# Side-chain requirements of a nanobody against a Ramlibacter Rid family hydrolase

## The starting interface

The starting design is a nanobody (VHH) modelled against a helix and neighbouring loops of a Rid family hydrolase from Ramlibacter. Nothing here has been measured: all structures and effects on binding are computed predictions.

Target sequence: MSRIERLPARAPGRSGGSAYKDLVFAVATADDRSVGLKGQAAQALAKIGELLMAQGSDRARILTASVYLADISQKADFEAAWSEWVTADPAEWPMRSCVQAGLPPGILVEVVAAGVRSAPVE

Starting nanobody: EVQLVESGGGLVQAGGSLRLSCAASGSTSISLVQRWYRQAPGKQRELVASIYIGGRTQYVDSVKGRFTISRDNAENTLYLQMNSLKPEDTAVYYCWDLVFNEGFGKYWGQGTQVTVSS

Predicted structure:
């Protein structure tokens, strides 16, 4: 029976990451809400990278990314942070969806990513 | 704040074994990933083995079947069992820890020398 693996909970009722077989999942928002969208996106993306690494993946192995913006009219600021963060090799670029969503006060972006683990482990 | 201290290095003949230890101290934190790296003279530091919070392990091809990473959570200690040692395994070995408390923290030990003589 395959087991669901989970990172330790950061808040009651949820985890920042989980995995099943070779698939890993991560979700993040920025910790510092006082900055604009590009800054919050950079923070969220950095956290996604760490959460993927903690589960045996990395930003070069992302299958999909779902991006939720509080205000889609500011998508260009998100794109700037994304372009600085994503790998330079187009063969590694994930499928991505970027849409507007209602987010908690002060949160300008939320990112959910699914990726695959690196080479097999014991 | 976490401090990592390696021990167990030394001089050993080819074919021999060593067990490296990495004791962690400092603030209570949850380790998400722990690793051993090594750096041979004149070379870049390279990943040797990883152990993830769920117990999954990963090894570089050159050490598979010879090295075993493990941890003792009660003693907060990471281990690397090194068998069938070769002169090519000569390096300074470093432990590394990715922890999460109120944010992500990455910590390195100061290293322990392993020397394998032919």
């Amino acid at each position: 029976m395959s087991r669901i693996e989970r990172l330790p909970a950061r808040a009651p009722g949820r985890s920042g990451g989980s995995a099943y077989k070779d698939l890993v999942f991560a979700v993040a928002t920025a910790d510092d809400r006082s900055v604009g969208l590009k800054g919050q996106a950079a923070q969220a993306l950095a956290k996604i990278g760490e959460l993927l690494m903690a589960q045996g993946s990395d930003r070069a192995r992302i299958l999909t990314a779902s991006v939720y913006l509080a205000d889609i009219s500011q998508k260009a600021d998100f794109e700037a942070a994304w372009s600085e963060w994503v790998t330079a090799d187009p063969a590694e670029w994930p499928m991505r969806s970027c849409v507007q969503a209602g987010l908690p006060p002060g949160i300008l972006v939320e990112v959910v990513a699914a990726g695959v683990r690196s080479a097999p482990v014991e | 704040e976490v401090q990592l201290v390696e021990s167990g290095g030394g001089l050993v003949q080819a074919g021999g074994s060593l067990r490296l230890s990495c004791a962690a101290s400092g603030s209570t934190s949850i380790s998400l990933v722990q690793r051993w790296y090594r750096q041979a003279p004149g070379k870049q530091r390279e990943l040797v083995a990883s152990i993830y919070i769920g117990g999954r392990t990963q090894y570089v091809d050159s050490v598979k079947g010879r090295f075993t990473i493990s941890r003792d959570n009660a003693e907060n200690t990471l281990y690397l069992q090194m068998n069938s040692l070769k002169p090519e395994d000569t390096a300074v070995y470093y432990c590394w820890d990715l922890v999460f408390n109120e944010g992500f923290g990455k910590y390195w030990g100061q290293g322990t020398q392993v020397t394998v003589s032919s």

Residues are numbered sequentially along each chain, without an antibody numbering scheme. The binder's I30 and L32 (CDR1) and I53 (CDR2) gather around the target's loop residue P8. In CDR3, W96, L98 and F104 lie along the target helix between K47 and A54, while K106 forms a salt bridge with the target's E50 and F100 rests on its R10. Both chains have a position 54, which needs care in reading.

## CDR2 and CDR3 across the loop and helix

Trial 1 combines G54A in CDR2 with F100L in CDR3, and interaction with the target is predicted to be favoured. The glycine has no steady contact, whereas the alanine packs against the target's E5; leucine keeps the phenylalanine's contact with the target's R10. The added packing may help, but neither mutation can be credited alone. Both are carried forward.

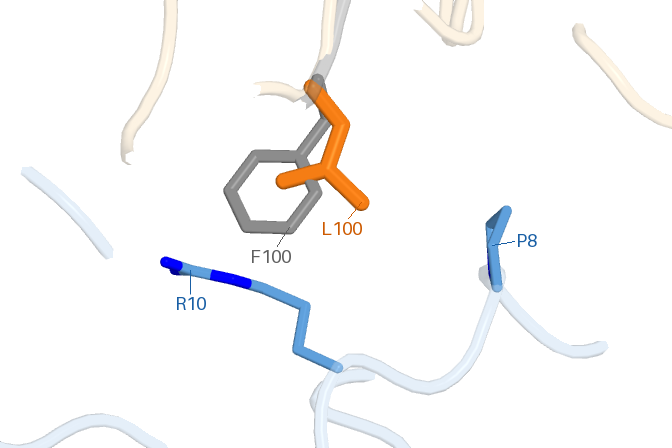
F100L beside target P8 and R10, with the old side chain in gray, the new one in orange and target residues in blue. These views use one predicted model apiece and draw its polar contacts as dashes; a bond that most other predictions lack is treated as absent in the text.

Trial 2 introduces L98F in CDR3, which shows a computed gain in affinity over the best design so far. Leucine at this stage touches the target's M53 and A54, and phenylalanine extends the contact to E50. The broad ring probably covers more of the helix face, including the aliphatic part of the glutamate. It is retained.

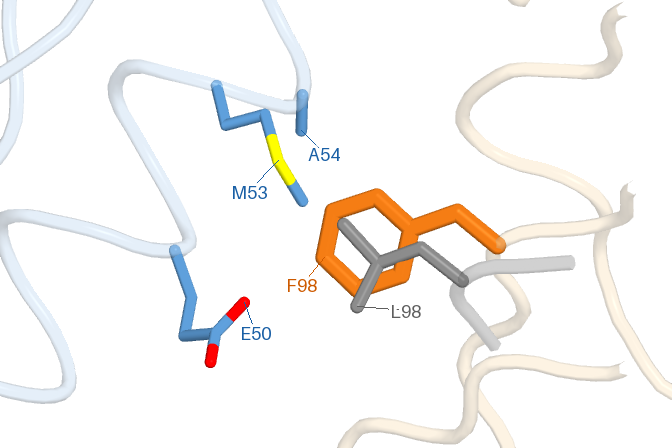
L98F with target E50, M53 and A54.

Trial 3 pairs L32R in CDR1 with A54P in CDR2, and the expected effect on affinity is strongly detrimental. Beforehand, L32 contacts the target's P8 and A54, while the binder's A54 meets E5 and makes a backbone hydrogen bond to R3. The variant cannot be placed reliably on the target. A charge in a nonpolar site or proline's restricted backbone could be responsible.

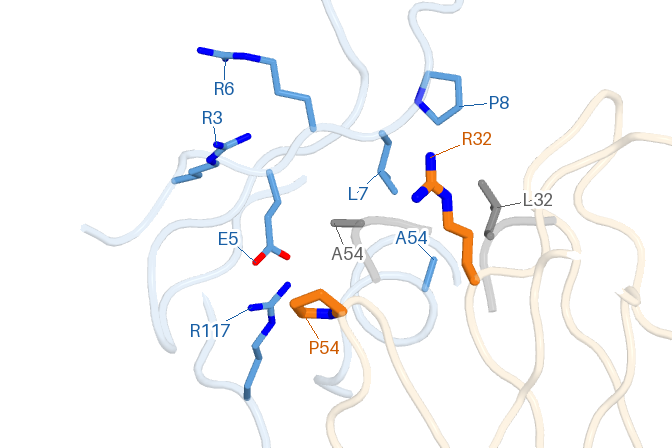
L32R and A54P among target R3, E5, R6, L7, P8, A54 and R117.

## CDR2 beside the target's P8

In trial 4, I53D is predicted to disfavour the interaction. Aspartate still touches the target's P8, as isoleucine does, so the difference presumably lies in chemistry: a carboxylate is costly to shield from water, and a proline ring offers it no charged partner.

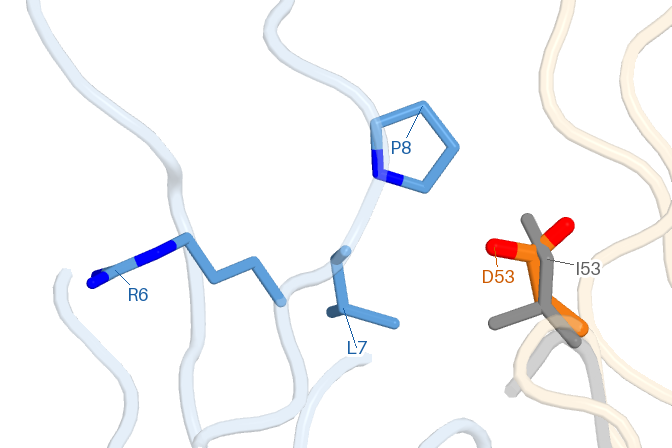
I53D with target R6, L7 and P8.

Trial 5 places I53W at the same site and gives a modelled gain in affinity over the best design so far. Tryptophan preserves the contact with the target's P8 and also reaches L7. Taken with the aspartate result, this suggests that the loop rewards a wide nonpolar surface. W53 is carried forward.

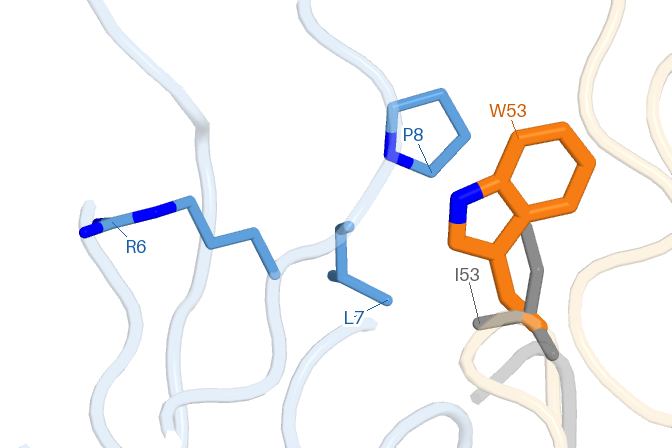
I53W with target R6, L7 and P8.

## Around the target's R10 and E5

For N101S in CDR3, trial 6, no effect on affinity is expected. Both residues hydrogen-bond to the target's R10 through the backbone, which may explain why the side chain matters little. N101 stays.

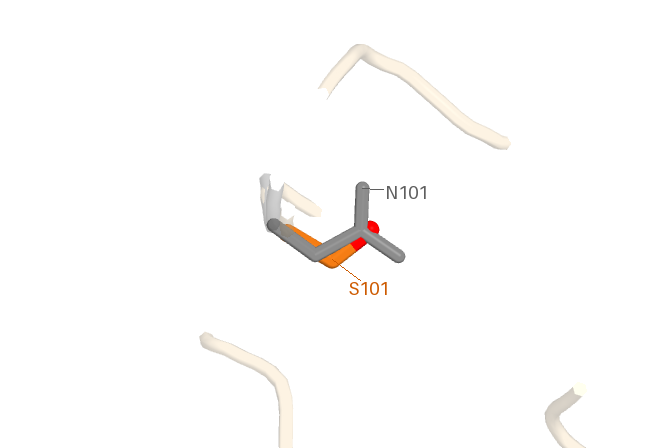
N101S, with no target residue near enough to be drawn.

Trial 7 makes L100D and K106R together in CDR3, and the interaction is computed to be disfavoured. Aspartate keeps the packing on the target's R10 and adds a salt bridge to it. Arginine preserves lysine's salt bridge with the target's E50 but loses its contact with M53. The new ion pair may not repay the cost of desolvation and lost packing, although the two mutations cannot be separated.

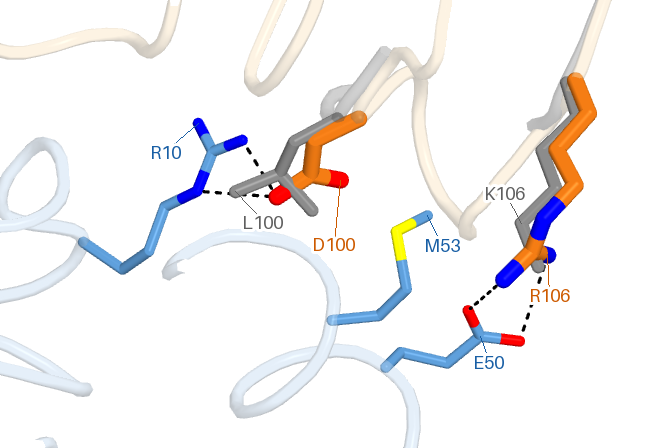
L100D and K106R with target R10, E50 and M53.

In trial 8, the binder carrying A54I shows a large predicted loss of affinity against the best design so far. Isoleucine touches the target's R3 as well as the E5 that alanine reaches, so the contacts do not explain the loss. A bulky, β-branched residue may fit poorly in this part of CDR2.

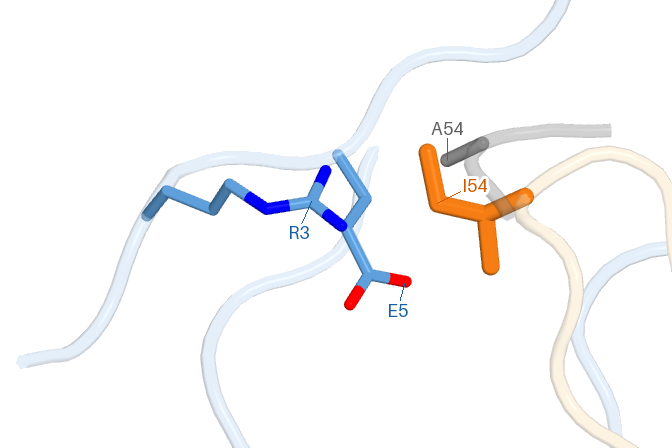
Binder mutation A54I with target R3 and E5.

## CDR3 on the helix face

Trial 9 restores leucine with F98L, and the modelled effect on affinity is detrimental. Of the target's E50, M53 and A54, position 98 now reaches only A54. The binder's R35 gains a contact with M53, but its K106 loses that residue and its W53 loses the target's L7. The result agrees with trial 2, and F98 stays.

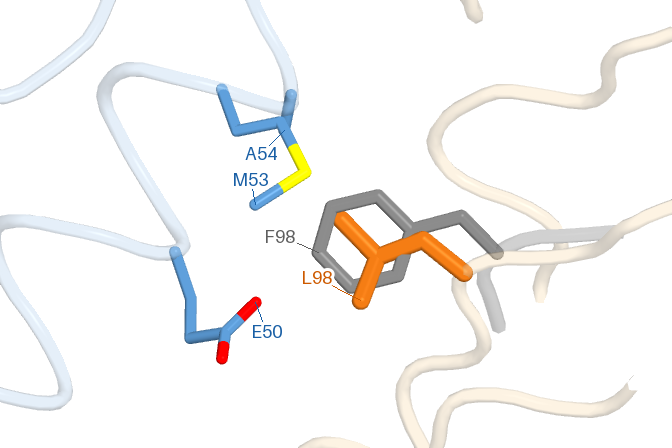
F98L with target E50, M53 and A54.

Under F98I, in trial 10, the interaction is predicted to be strongly disfavoured. Isoleucine holds none of the ring's contacts steadily, and the binder's K106 again parts from the target's M53. Hydrophobicity alone seems insufficient; branching near the backbone probably leaves isoleucine less able than leucine to reach the helix.

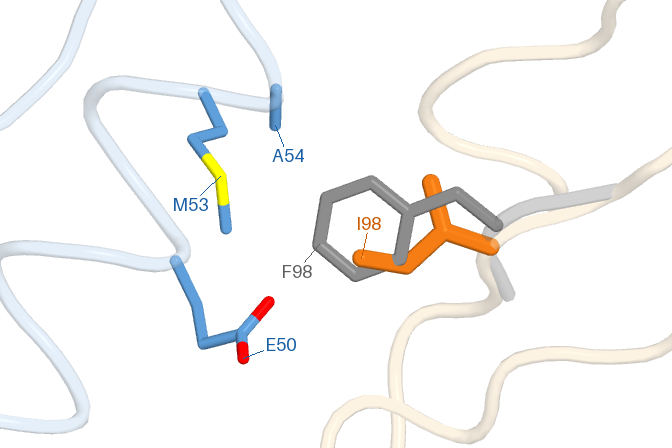
F98I with target E50, M53 and A54.

Trial 11, F104V, shows a large computed loss of affinity relative to the best design so far. Phenylalanine spans the target's K47, E50 and L51, whereas valine meets only E50. A new backbone hydrogen bond between the binder's E102 and the target's R10 apparently cannot make up for the uncovered surface.

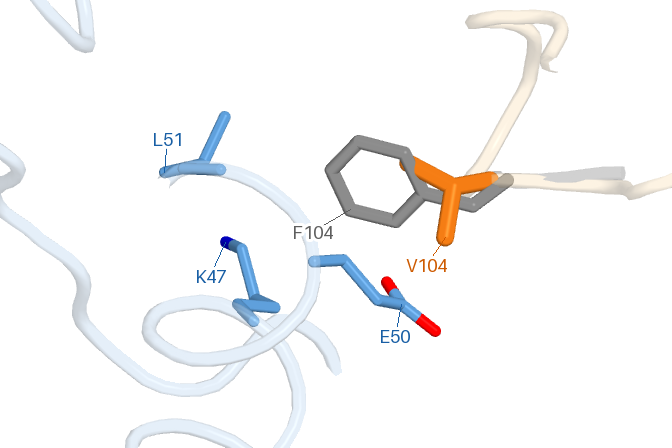
F104V with target K47, E50 and L51.

## CDR1 between the loop and helix

Trial 12 introduces L32Y, with a strongly detrimental effect expected on affinity. Tyrosine keeps leucine's contacts with the target's P8 and A54 and adds L7. However, the binder's W53 loses L7 and its K106 loses the target's M53. The larger ring may crowd this junction and unsettle packing elsewhere.

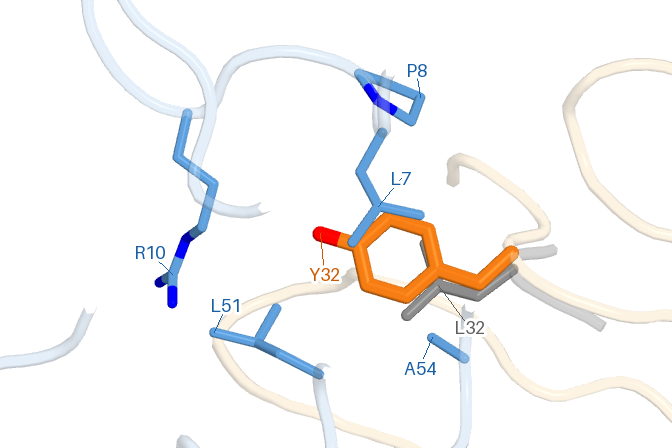
L32Y among target L7, P8, R10, L51 and A54.

## The CDR3 tip and its flanks

Trial 13 combines N101S with E102D, and the interaction is predicted to be essentially unaffected. The backbone hydrogen bond from position 101 to the target's R10 persists, and neither acidic residue at 102 engages the target consistently. The best design so far is unchanged.

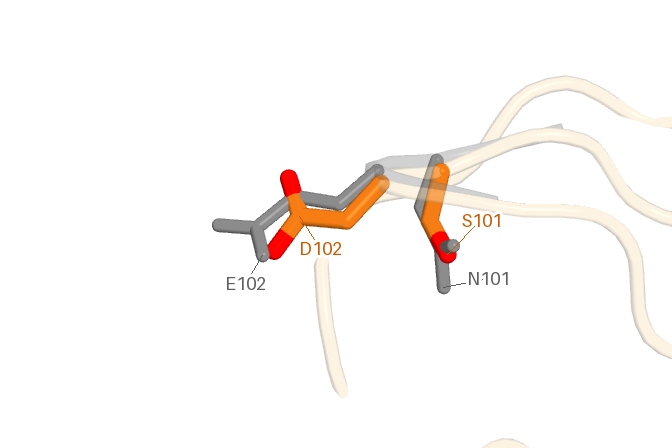
N101S and E102D, with no target residue within drawing range.

In trial 14, F104D brings a large modelled loss of affinity compared with the best design so far. Where phenylalanine covers the target's K47, E50 and L51, the aspartate variant yields no dependable binding arrangement. As with valine, losing the ring is a likely cause, perhaps compounded by repulsion from E50.

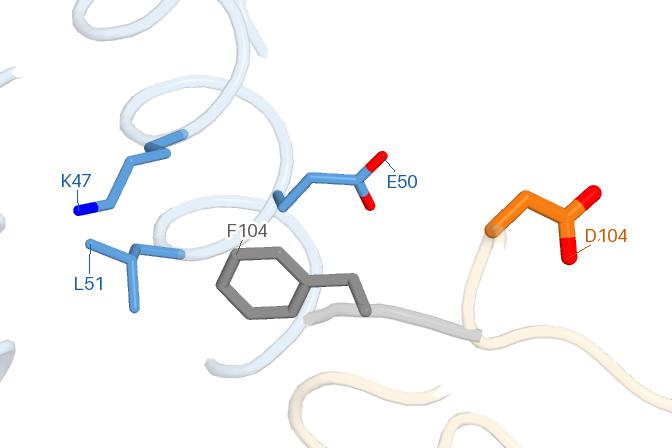
F104D laid onto the earlier design's pose, with target K47, E50 and L51.

For F98H, trial 15, the computed effect on affinity is detrimental. Histidine packs against the target's E50 and A54 and adds a hydrogen bond to E50, but both it and the binder's K106 lose contact with the target's M53. Nonpolar coverage of the methionine appears to be worth more than the polar bond.

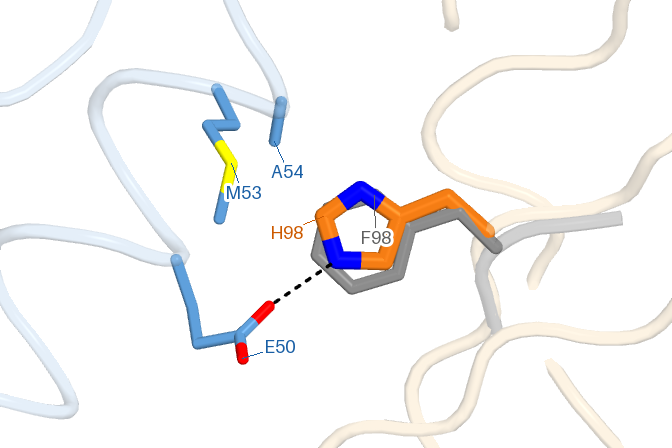
F98H with target E50, M53 and A54.

## CDR1 and CDR2 against the target's loops

Trial 16 pairs I30L with R56M, and the interaction is expected to be strongly disfavoured. Position 30 touches the target's P8 either way. Methionine keeps the packing on the target's R117 and removes the nearby like charge, but forfeits the salt bridge that R56 by now makes with the target's E5. That loss is a plausible cause, though I30L may also contribute.

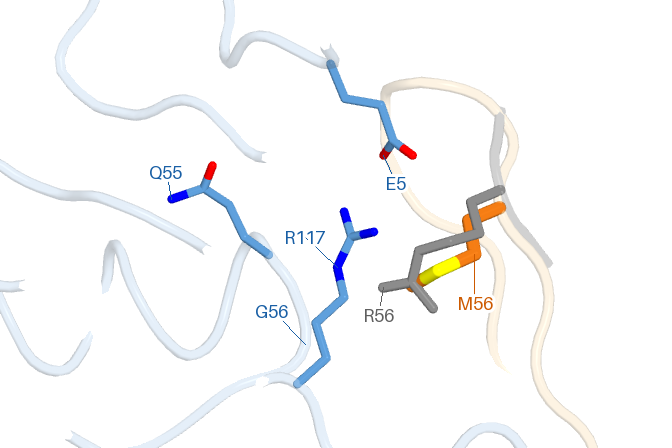
R56M with target E5, Q55, G56 and R117.

## What the target asks of a binder

The best design overall carries I53W, G54A, L98F and F100L. It is predicted to bind far better than the starting design, with moderate confidence in the modelled interface.

Final nanobody: EVQLVESGGGLVQAGGSLRLSCAASGSTSISLVQRWYRQAPGKQRELVASIYWAGRTQYVDSVKGRFTISRDNAENTLYLQMNSLKPEDTAVYYCWDFVLNEGFGKYWGQGTQVTVSS

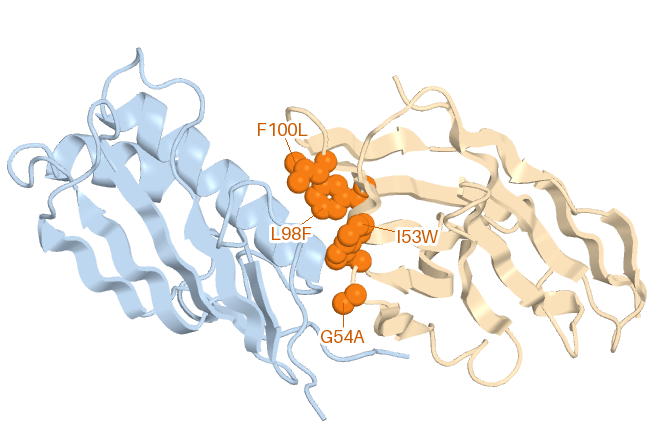
The whole final complex, with the target in pale blue, the binder in pale orange and side chains that differ from the start as orange spheres.

The predictions favour broad aromatic side chains at three binder positions: F98 over the target's E50, M53 and A54, F104 over K47, E50 and L51, and W53 over L7 and P8. Smaller or more polar replacements fare worse at these sites. Elsewhere they favour restraint, with leucine at binder position 32 and alanine at 54, where added bulk is heavily penalised.

The binder's R56 and K106, paired with the target's E5 and E50, appear worth keeping, as do I30 and L100, although each is changed only alongside another residue. Positions 101 and 102 tolerate the conservative mutations tried. The predictions argue against placing charge on nonpolar patches, and against accepting a new contact at the expense of established packing on the target's helix.